Reading a designed interface on Ribosomal RNA-processing protein 42, one mutant at a time

Our target is Ribosomal RNA-processing protein 42 from Ordospora, possibly just one domain of it, and our binder is a minibinder of 76 residues.

The target sequence: MIVKKLAIDGERLDYRRIDEQRPIEIEKYANSLFLSMGNTRVQVVFQSDVTRPYVDKPREGVIGFFASMAGRRHEKLLWFLNMVYVKQKCVDLESMCIKAGKEVMLVHIDFRFLSIDGNVYSIAVAGVNAALSAIGVSMNFLPKCFLYCSVERCILSDPTDDELDACDWHCIVVMKSRKEVVFFEKSGDGCGMLAIDEIINRSGINV

The starting binder, our first parent sequence: RRLAEFLDEIIRSSAASGNGNSWRIAARPVTVEDLRLSAQFLREKGIDDLSSAPFDDEEEFQEFLEEFDEFARRRR

In silico complex, binder last:
Amino acid sequence: MIVKKLAIDGERLDYRRIDEQRPIEIEKYANSLFLSMGNTRVQVVFQSDVTRPYVDKPREGVIGFFASMAGRRHEKLLWFLNMVYVKQKCVDLESMCIKAGKEVMLVHIDFRFLSIDGNVYSIAVAGVNAALSAIGVSMNFLPKCFLYCSVERCILSDPTDDELDACDWHCIVVMKSRKEVVFFEKSGDGCGMLAIDEIINRSGINV
Amino acid sequence: RRLAEFLDEIIRSSAASGNGNSWRIAARPVTVEDLRLSAQFLREKGIDDLSSAPFDDEEEFQEFLEEFDEFARRRR
Repeated sequence: MIVKKLAIDGERLDYRRIDEQRPIEIEKYANSLFLSMGNTRVQVVFQSDVTRPYVDKPREGVIGFFASMAGRRHEKLLWFLNMVYVKQKCVDLESMCIKAGKEVMLVHIDFRFLSIDGNVYSIAVAGVNAALSAIGVSMNFLPKCFLYCSVERCILSDPTDDELDACDWHCIVVMKSRKEVVFFEKSGDGCGMLAIDEIINRSGINV
Repeated sequence: RRLAEFLDEIIRSSAASGNGNSWRIAARPVTVEDLRLSAQFLREKGIDDLSSAPFDDEEEFQEFLEEFDEFARRRR
């Protein structure tokens, strides 16, 4: 496989350095965003409404993540976004309260992937951050998401689908700050402790 | 014992993956320093891949977590 042969020499098919992230371009519209990161392209559609809070959470707003198009592992992506933005308290849900027990803000964020060439996690986090900013939702921190994979013991930042297909393991990292991680998930065999050090170093530099 | 909570999460999420190939930290924030200390601790214990070092005995697991807490406190 060409990706594996290139990785042996620290090279990539798209000529990126092993530690290079693809730039994310964002076009903003009234109720939507278009994001592209190389050949990974997504439309993010967002809206806010007023609703009745959950009975057990009378002072908290509600944020929902949805995918309106079929695609691989969308359920995991939506679960991941909920963990970062809600569970880790990135979104200040109490700031979305209008009248406790009666009225809270409801935010819907829907993802429509137009094409996928790896790293749906980083582009989705960029999209949510931009959508929440456009709506005016208060955030306690601005999460930064990084994806890594290992091909022939070479750790590649922001892998493409071809690189993910060739890898032994991949890793999702979400930084709250230069010093704190709010999500870290390793998948696959062979991720040694030196690789974790390298991942931490690269993520800290790019916050 | 907050220092070792992320190792607890790693080991338990590895068990849930079925074969120990995957693990995660998602319950609470963890510092970069604590992650580095865990990497150093595991190297000193001779553990190459955290997911491949299962602890079947809850008492042994709690002792491992206590050792990490002490290791990390000495180096903070």

Please keep in mind that every structure and every outcome I describe is computed; none of it has been measured at the bench.

The first mutant carries two edits, A26→S and D49→E. A26 sits in a loop, where its backbone hydrogen-bonds to the target's Q88 and its side chain rests on F183. D49, in a later loop, forms a salt bridge with the target's K186. When this pair is introduced into the parent sequence, predicted binding is left essentially unchanged, so the parent stays as it was. S26 keeps both contacts. E49 gives up the salt bridge and leans on G190, with hydrogen bonds to the backbone of G190 and C191, but it also comes near D189, another negative charge. Perhaps those gains and losses cancel.

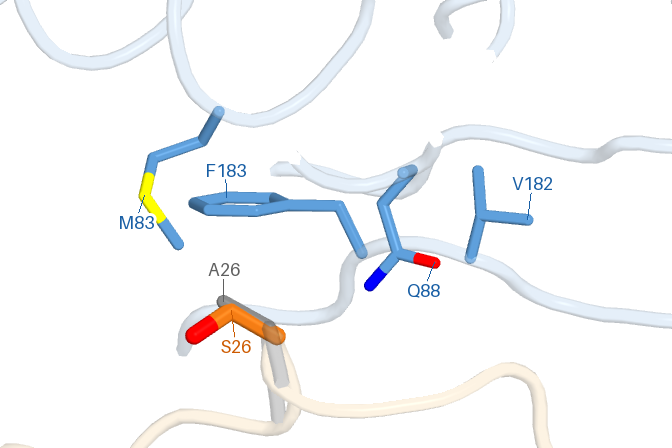
A26→S in close-up, with the target's M83, Q88, V182 and F183; the old side chain is gray, the new one orange and the target's residues blue. These views use one predicted model apiece and draw its polar contacts as dashes; the description keeps to bonds found in a majority of the models.

Next come R24→W and A39→I. R24, on the binder's first strand, lies against the target's W79 and E185 and makes a salt bridge with E185. A39, on the second helix, touches M193. Against the target, this double mutant is predicted to perform worse than the parent sequence, which we keep. W24 still covers W79 and E185, but without a positive charge it can't make the salt bridge. I39 reaches both M193 and I196, so extra greasy contact is not enough to rescue the pair. The lost charge is a plausible reason, though the two edits were not separated.

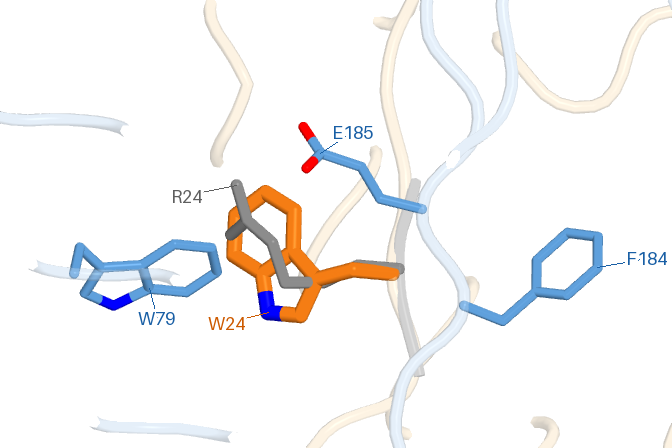
R24→W in close-up, with the target's W79, F184 and E185.

Position 24 comes up again, now as R24→L together with A27→V. R24 has the contacts we just saw, while A27, in the loop after the strand, only grazes the target's K87 and Q88. Consider this pair, which is predicted to worsen binding, and by a large margin. The parent stands. L24 touches W79, F183 and E185, but again the salt bridge with E185 is gone, and the modelled bridge from D49 to K186 disappears too. Losing charge pairing may well matter here, but V27 could share the blame.

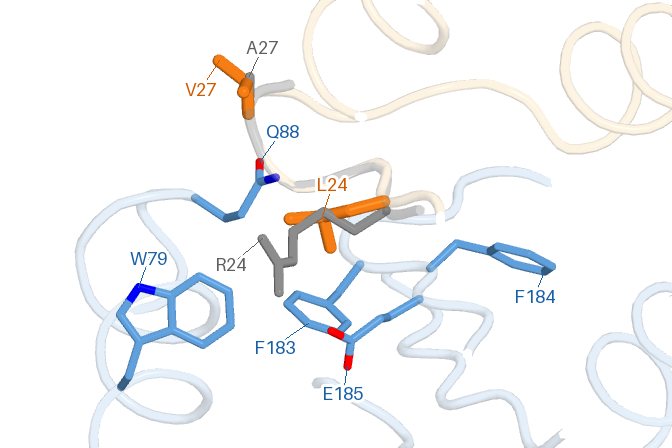
R24→L and A27→V in close-up, with the target's W79, Q88, F183, F184 and E185.

The next mutant combines A39→S with D48→P. A39 rests on the target's M193 from the second helix. D48, in the loop that follows, makes only glancing contact with C191, G192 and M193. For this variant, we'd expect binding to be stronger than the parent sequence's, so both edits are carried forward. S39 keeps its contact with M193 and adds a hydrogen bond to that residue's backbone, something alanine's side chain cannot do. P48 has no steady contact with the target. The new hydrogen bond is a reasonable guess at the cause, but P48 might help in ways the contacts don't show.

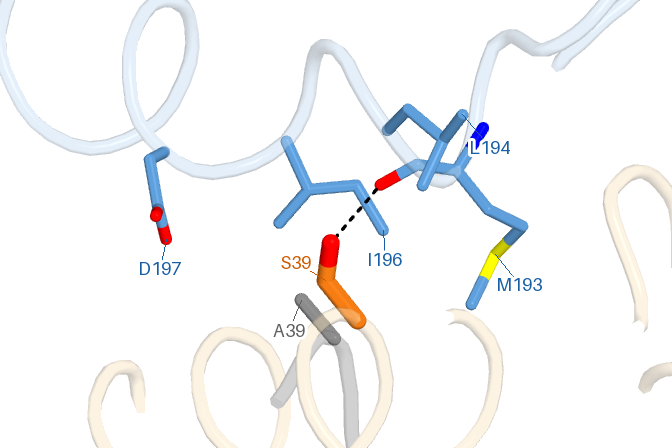
A39→S in close-up, with the target's M193, L194, I196 and D197.

On that new parent, we try D49→E and L50→P. In this background D49 merely brushes the target's G190, and L50, beside it in the loop, touches nothing steadily. When the two are introduced into the parent sequence, predicted binding is improved, and both stay. E49 now forms a salt bridge with K186, rests on C191 and hydrogen-bonds to the backbone of G192 and M193. P50 settles on M193. The opposite charges of E49 and K186 suit each other, but the benefit belongs to the pair until something separates them.

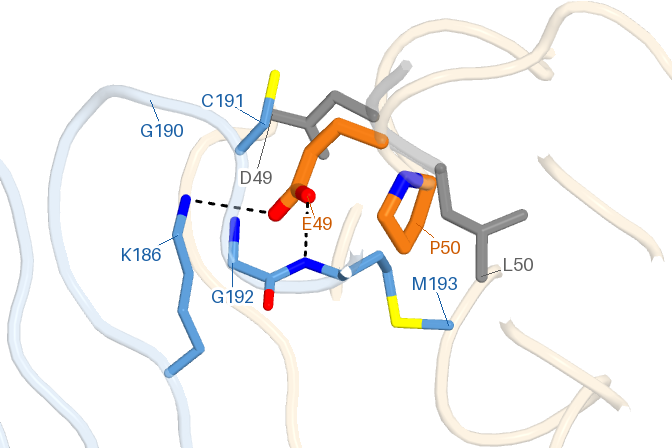
D49→E and L50→P in close-up, with the target's K186, G190, C191, G192 and M193.

Now W23→Q and R43→P. W23, on the first strand, covers the target's F184, K186 and M193, and its backbone pairs with that of K186. R43, late in the second helix, lies against L194. Against the target, this mutant is predicted to do far worse than the parent sequence, so neither edit is kept. The model no longer places the binder with any confidence, which leaves no new contacts to read. Glutamine is smaller and more polar than tryptophan, and proline fits poorly inside a helix; either could be responsible.

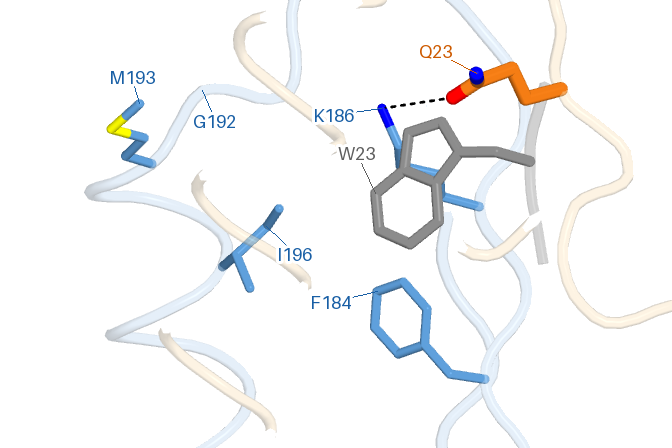
W23→Q in close-up, with the target's F184, K186, G192, M193 and I196.

The next pair is A27→Y and E49→F. A27 just grazes the target's Q88. E49 holds the salt bridge to K186 and the contacts around C191, G192 and M193. Consider this variant, which is predicted to worsen binding severely; the parent remains. Y27 does find new surface, on M83 and K87, and F49 lies on M193 and I196. What F49 cannot do is pair with K186 or replace E49's hydrogen bonds. That is the likelier cost, though Y27 isn't cleared.

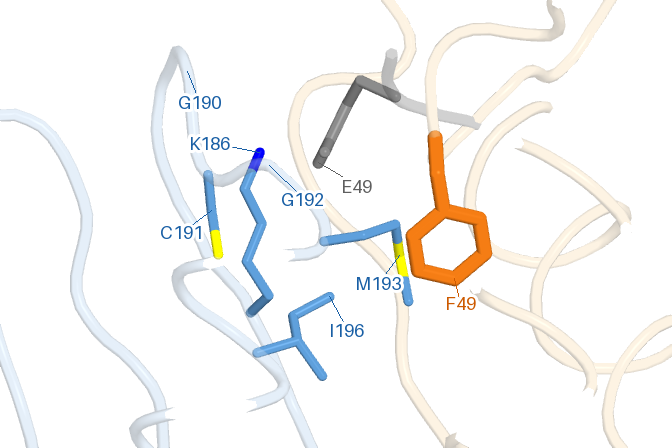
E49→F in close-up, with the target's K186, G190, C191, G192, M193 and I196.

Here is a single edit, L35→P. L35 sits on the second helix and fills in against the target's F184, I196 and I200. For this variant, we'd expect binding to be much weaker than the parent sequence's, and we leave it behind. Once more there is no trustworthy placement of the binder. Proline tends to break helices, and this helix carries several contact residues, so the damage probably reaches beyond one side chain.

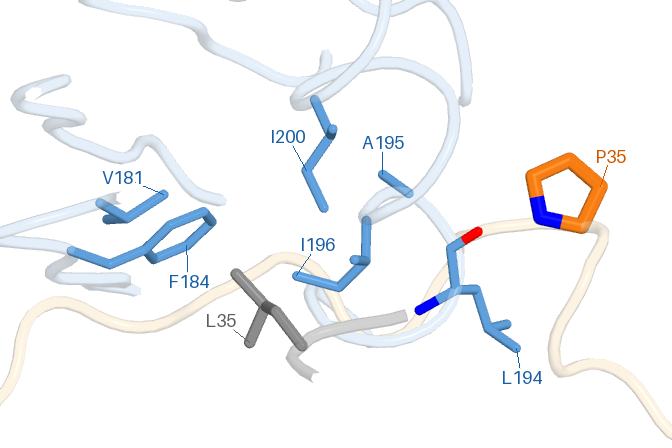
L35→P in close-up, laid onto the earlier design's pose, with the target's V181, F184, L194, A195, I196 and I200.

Another single edit: R28→E. R28 is in the loop after the first strand and makes only passing contact with the target's Q88 and V181. When R28→E is introduced into the parent sequence, predicted binding is left about where it was, and the edit is not carried forward. E28 makes the same passing contacts. Even a full reversal of charge seems to matter little where the side chain is hardly engaged.

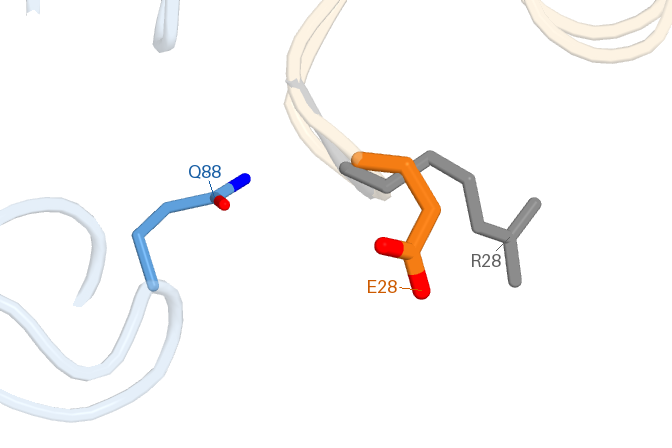
R28→E in close-up, with the target's Q88.

We move to N21→S with S39→L. N21, in the loop before the first strand, hydrogen-bonds to K186 through its backbone, and also hydrogen-bonds to and rests on the target's D189. S39 hydrogen-bonds to the backbone of M193 and touches I196. Against the target, this pair is predicted to perform far worse than the parent sequence, which we retain. S21 keeps the backbone bond but swaps D189 for G188. L39 covers M193 and I196 without the hydrogen bond. Leucine's bulk and lack of polarity may be the trouble, but this mutant alone can't tell us which edit hurts.

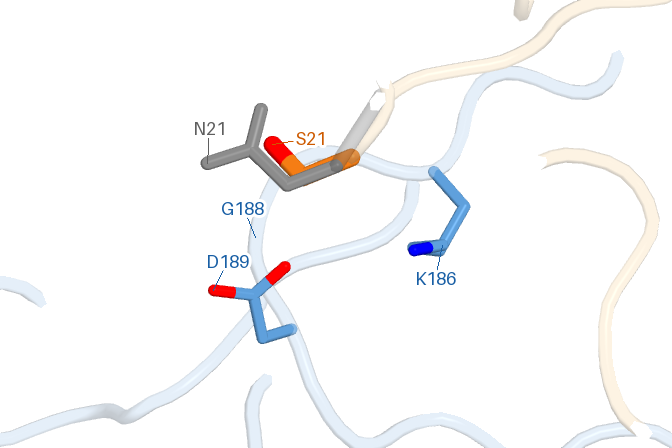
N21→S in close-up, with the target's K186, G188 and D189.

The same loop gets N21→M, along with E49→R. The old residues are the ones we know: N21 on D189, E49 on K186 and its neighbours. Consider the combination, which is predicted to worsen binding greatly, so the parent holds. M21 shifts onto G190 and C191, and R49 has no steady contact at all. Arginine and K186 are both positive, so repulsion is a natural suspect, with the loss of N21 a possible contributor.

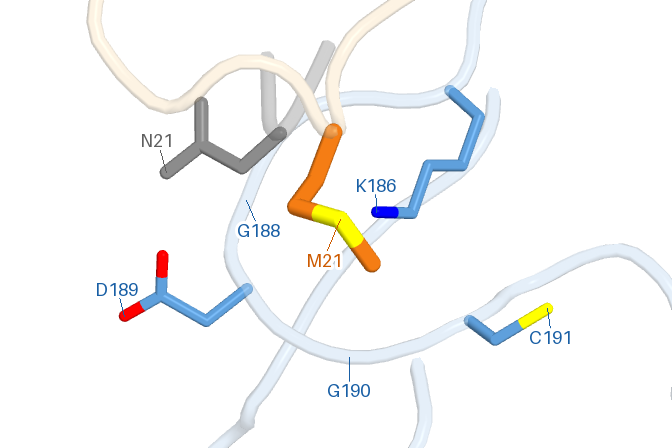
N21→M in close-up, with the target's K186, G188, D189, G190 and C191.

Then S39→N and L42→V, both on the second helix. S39 has its bond to the backbone of M193 and its contact with I196; L42 also rests on M193. For this mutant, we'd expect binding to be weaker than the parent sequence's, and we don't adopt it. N39 touches M193 and I196 and gains a hydrogen bond to D197, but loses the one to M193's backbone. V42 stays on M193 with a smaller side chain. A polar group at 39 is evidently no guarantee, though V42 may carry some of the cost.

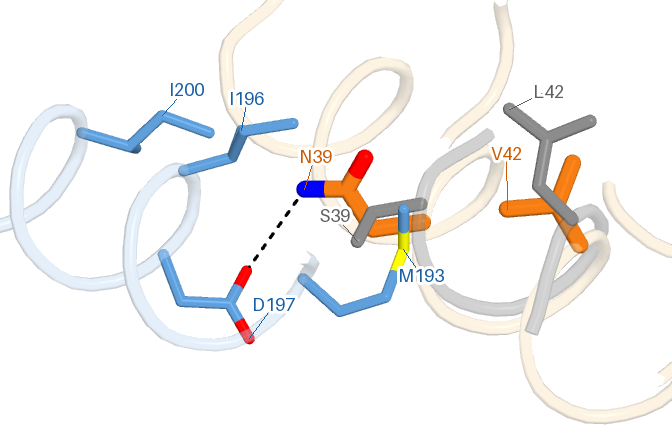
S39→N and L42→V in close-up, with the target's M193, I196, D197 and I200.

Now E49→Q, by itself. E49 is still bridging to K186, touching C191 and bonding to the backbone of G192 and M193. When this edit is introduced into the parent sequence, predicted binding is weakened dramatically, and E49 stays. Q49 makes no steady contact. Glutamine is almost the same size as glutamate but has no charge, so this is our cleanest hint that the negative charge opposite K186 matters.

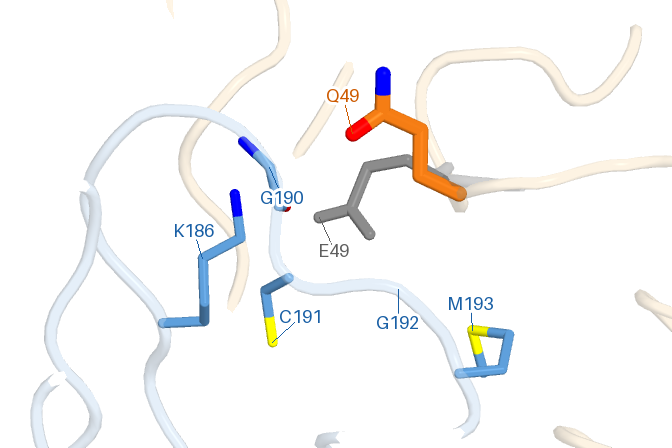
E49→Q in close-up, with the target's K186, G190, C191, G192 and M193.

Back on the second helix, V32→A comes with L35→F. V32 rests on the target's K179 and I200, and its backbone pairs with that of K179. L35 covers F184, I196 and I200. Against the target, this variant is predicted to fare far worse than the parent sequence, which is unchanged. A32 keeps only the backbone pairing, while F35 touches everything L35 did, plus V181. Alanine may be too small and phenylalanine too bulky; the pair doesn't say which.

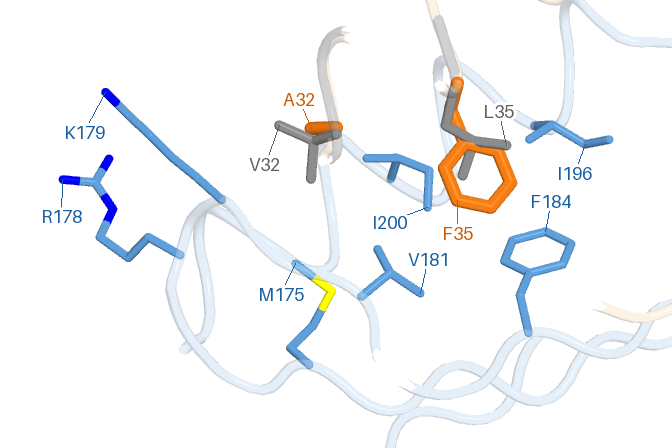
V32→A and L35→F in close-up, with the target's M175, R178, K179, V181, F184, I196 and I200.

N21→S returns, this time with E66→R. N21 is on D189 as before, and E66, on the third helix, has no steady contact with the target. Consider this pair, which is predicted to leave binding alone; the parent is kept. S21 trades D189 for hydrogen bonds to K186 and the backbone of G188, and R66 touches nothing. One polar side chain may be standing in for another. It also makes S39→L the stronger suspect in the earlier pairing.

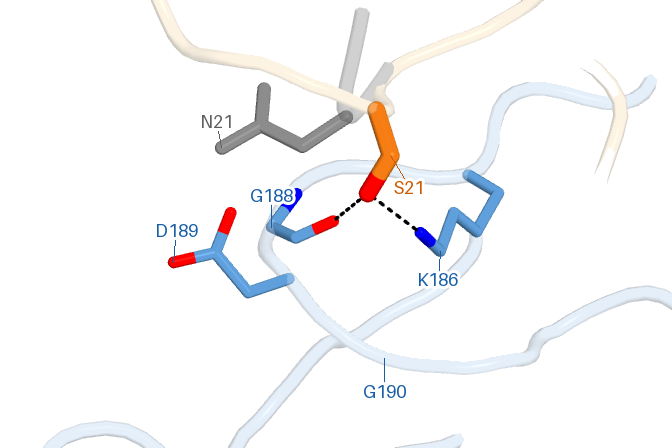
N21→S in close-up, with the target's K186, G188, D189 and G190.

And V32→T, alone. V32 has the contacts with K179 and I200 just described. For this variant, we'd expect binding to be stronger than the parent sequence's, and T32 is carried forward. Its listed contacts are the same as valine's, so they don't explain the gain. Threonine has a similar size and shape with an added hydroxyl, which at least fits a site where alanine's smaller side chain lost contact.

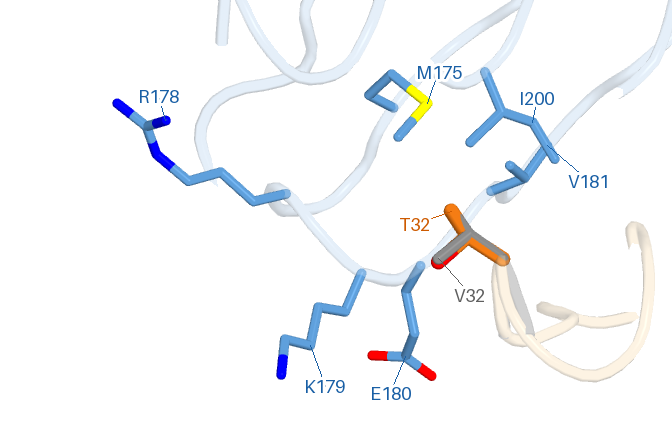
V32→T in close-up, with the target's M175, R178, K179, E180, V181 and I200.

That leaves us with the overall best design, which carries V32→T, A39→S, D48→P, D49→E and L50→P, and is predicted to bind far better than the starting binder: RRLAEFLDEIIRSSAASGNGNSWRIAARPVTTEDLRLSSQFLREKGIPEPSSAPFDDEEEFQEFLEEFDEFARRRR

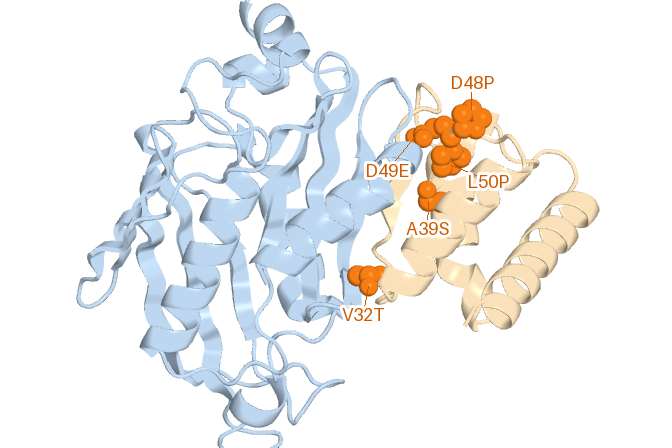
The whole final complex, target pale blue and binder pale orange, with the side chains that differ from the start as orange spheres.

So what does this target want from a binder? The predictions favor a glutamate at 49, facing K186: removing its charge alone was very costly, and the phenylalanine and arginine mutants, though paired with other edits, agree. They favor arginine at 24, opposite E185, since both uncharged replacements came out worse, each with a partner edit. On the second helix they favor leucine at 35 against F184, I196 and I200, certainly not proline, and threonine at 32 beside K179 and I200. At 39 they lean toward small, polar serine near M193; isoleucine, leucine and asparagine all appeared in weaker mutants, but never alone. Tryptophan at 23, over F184, K186 and M193, looks worth keeping, though its one test was shared with a helix proline. Position 21 seems to accept asparagine or serine, with methionine doubtful, and 28 tolerates even a reversed charge. Above all, the predictions warn against trading a matched charge for more greasy contact, and against putting proline within the contact helix.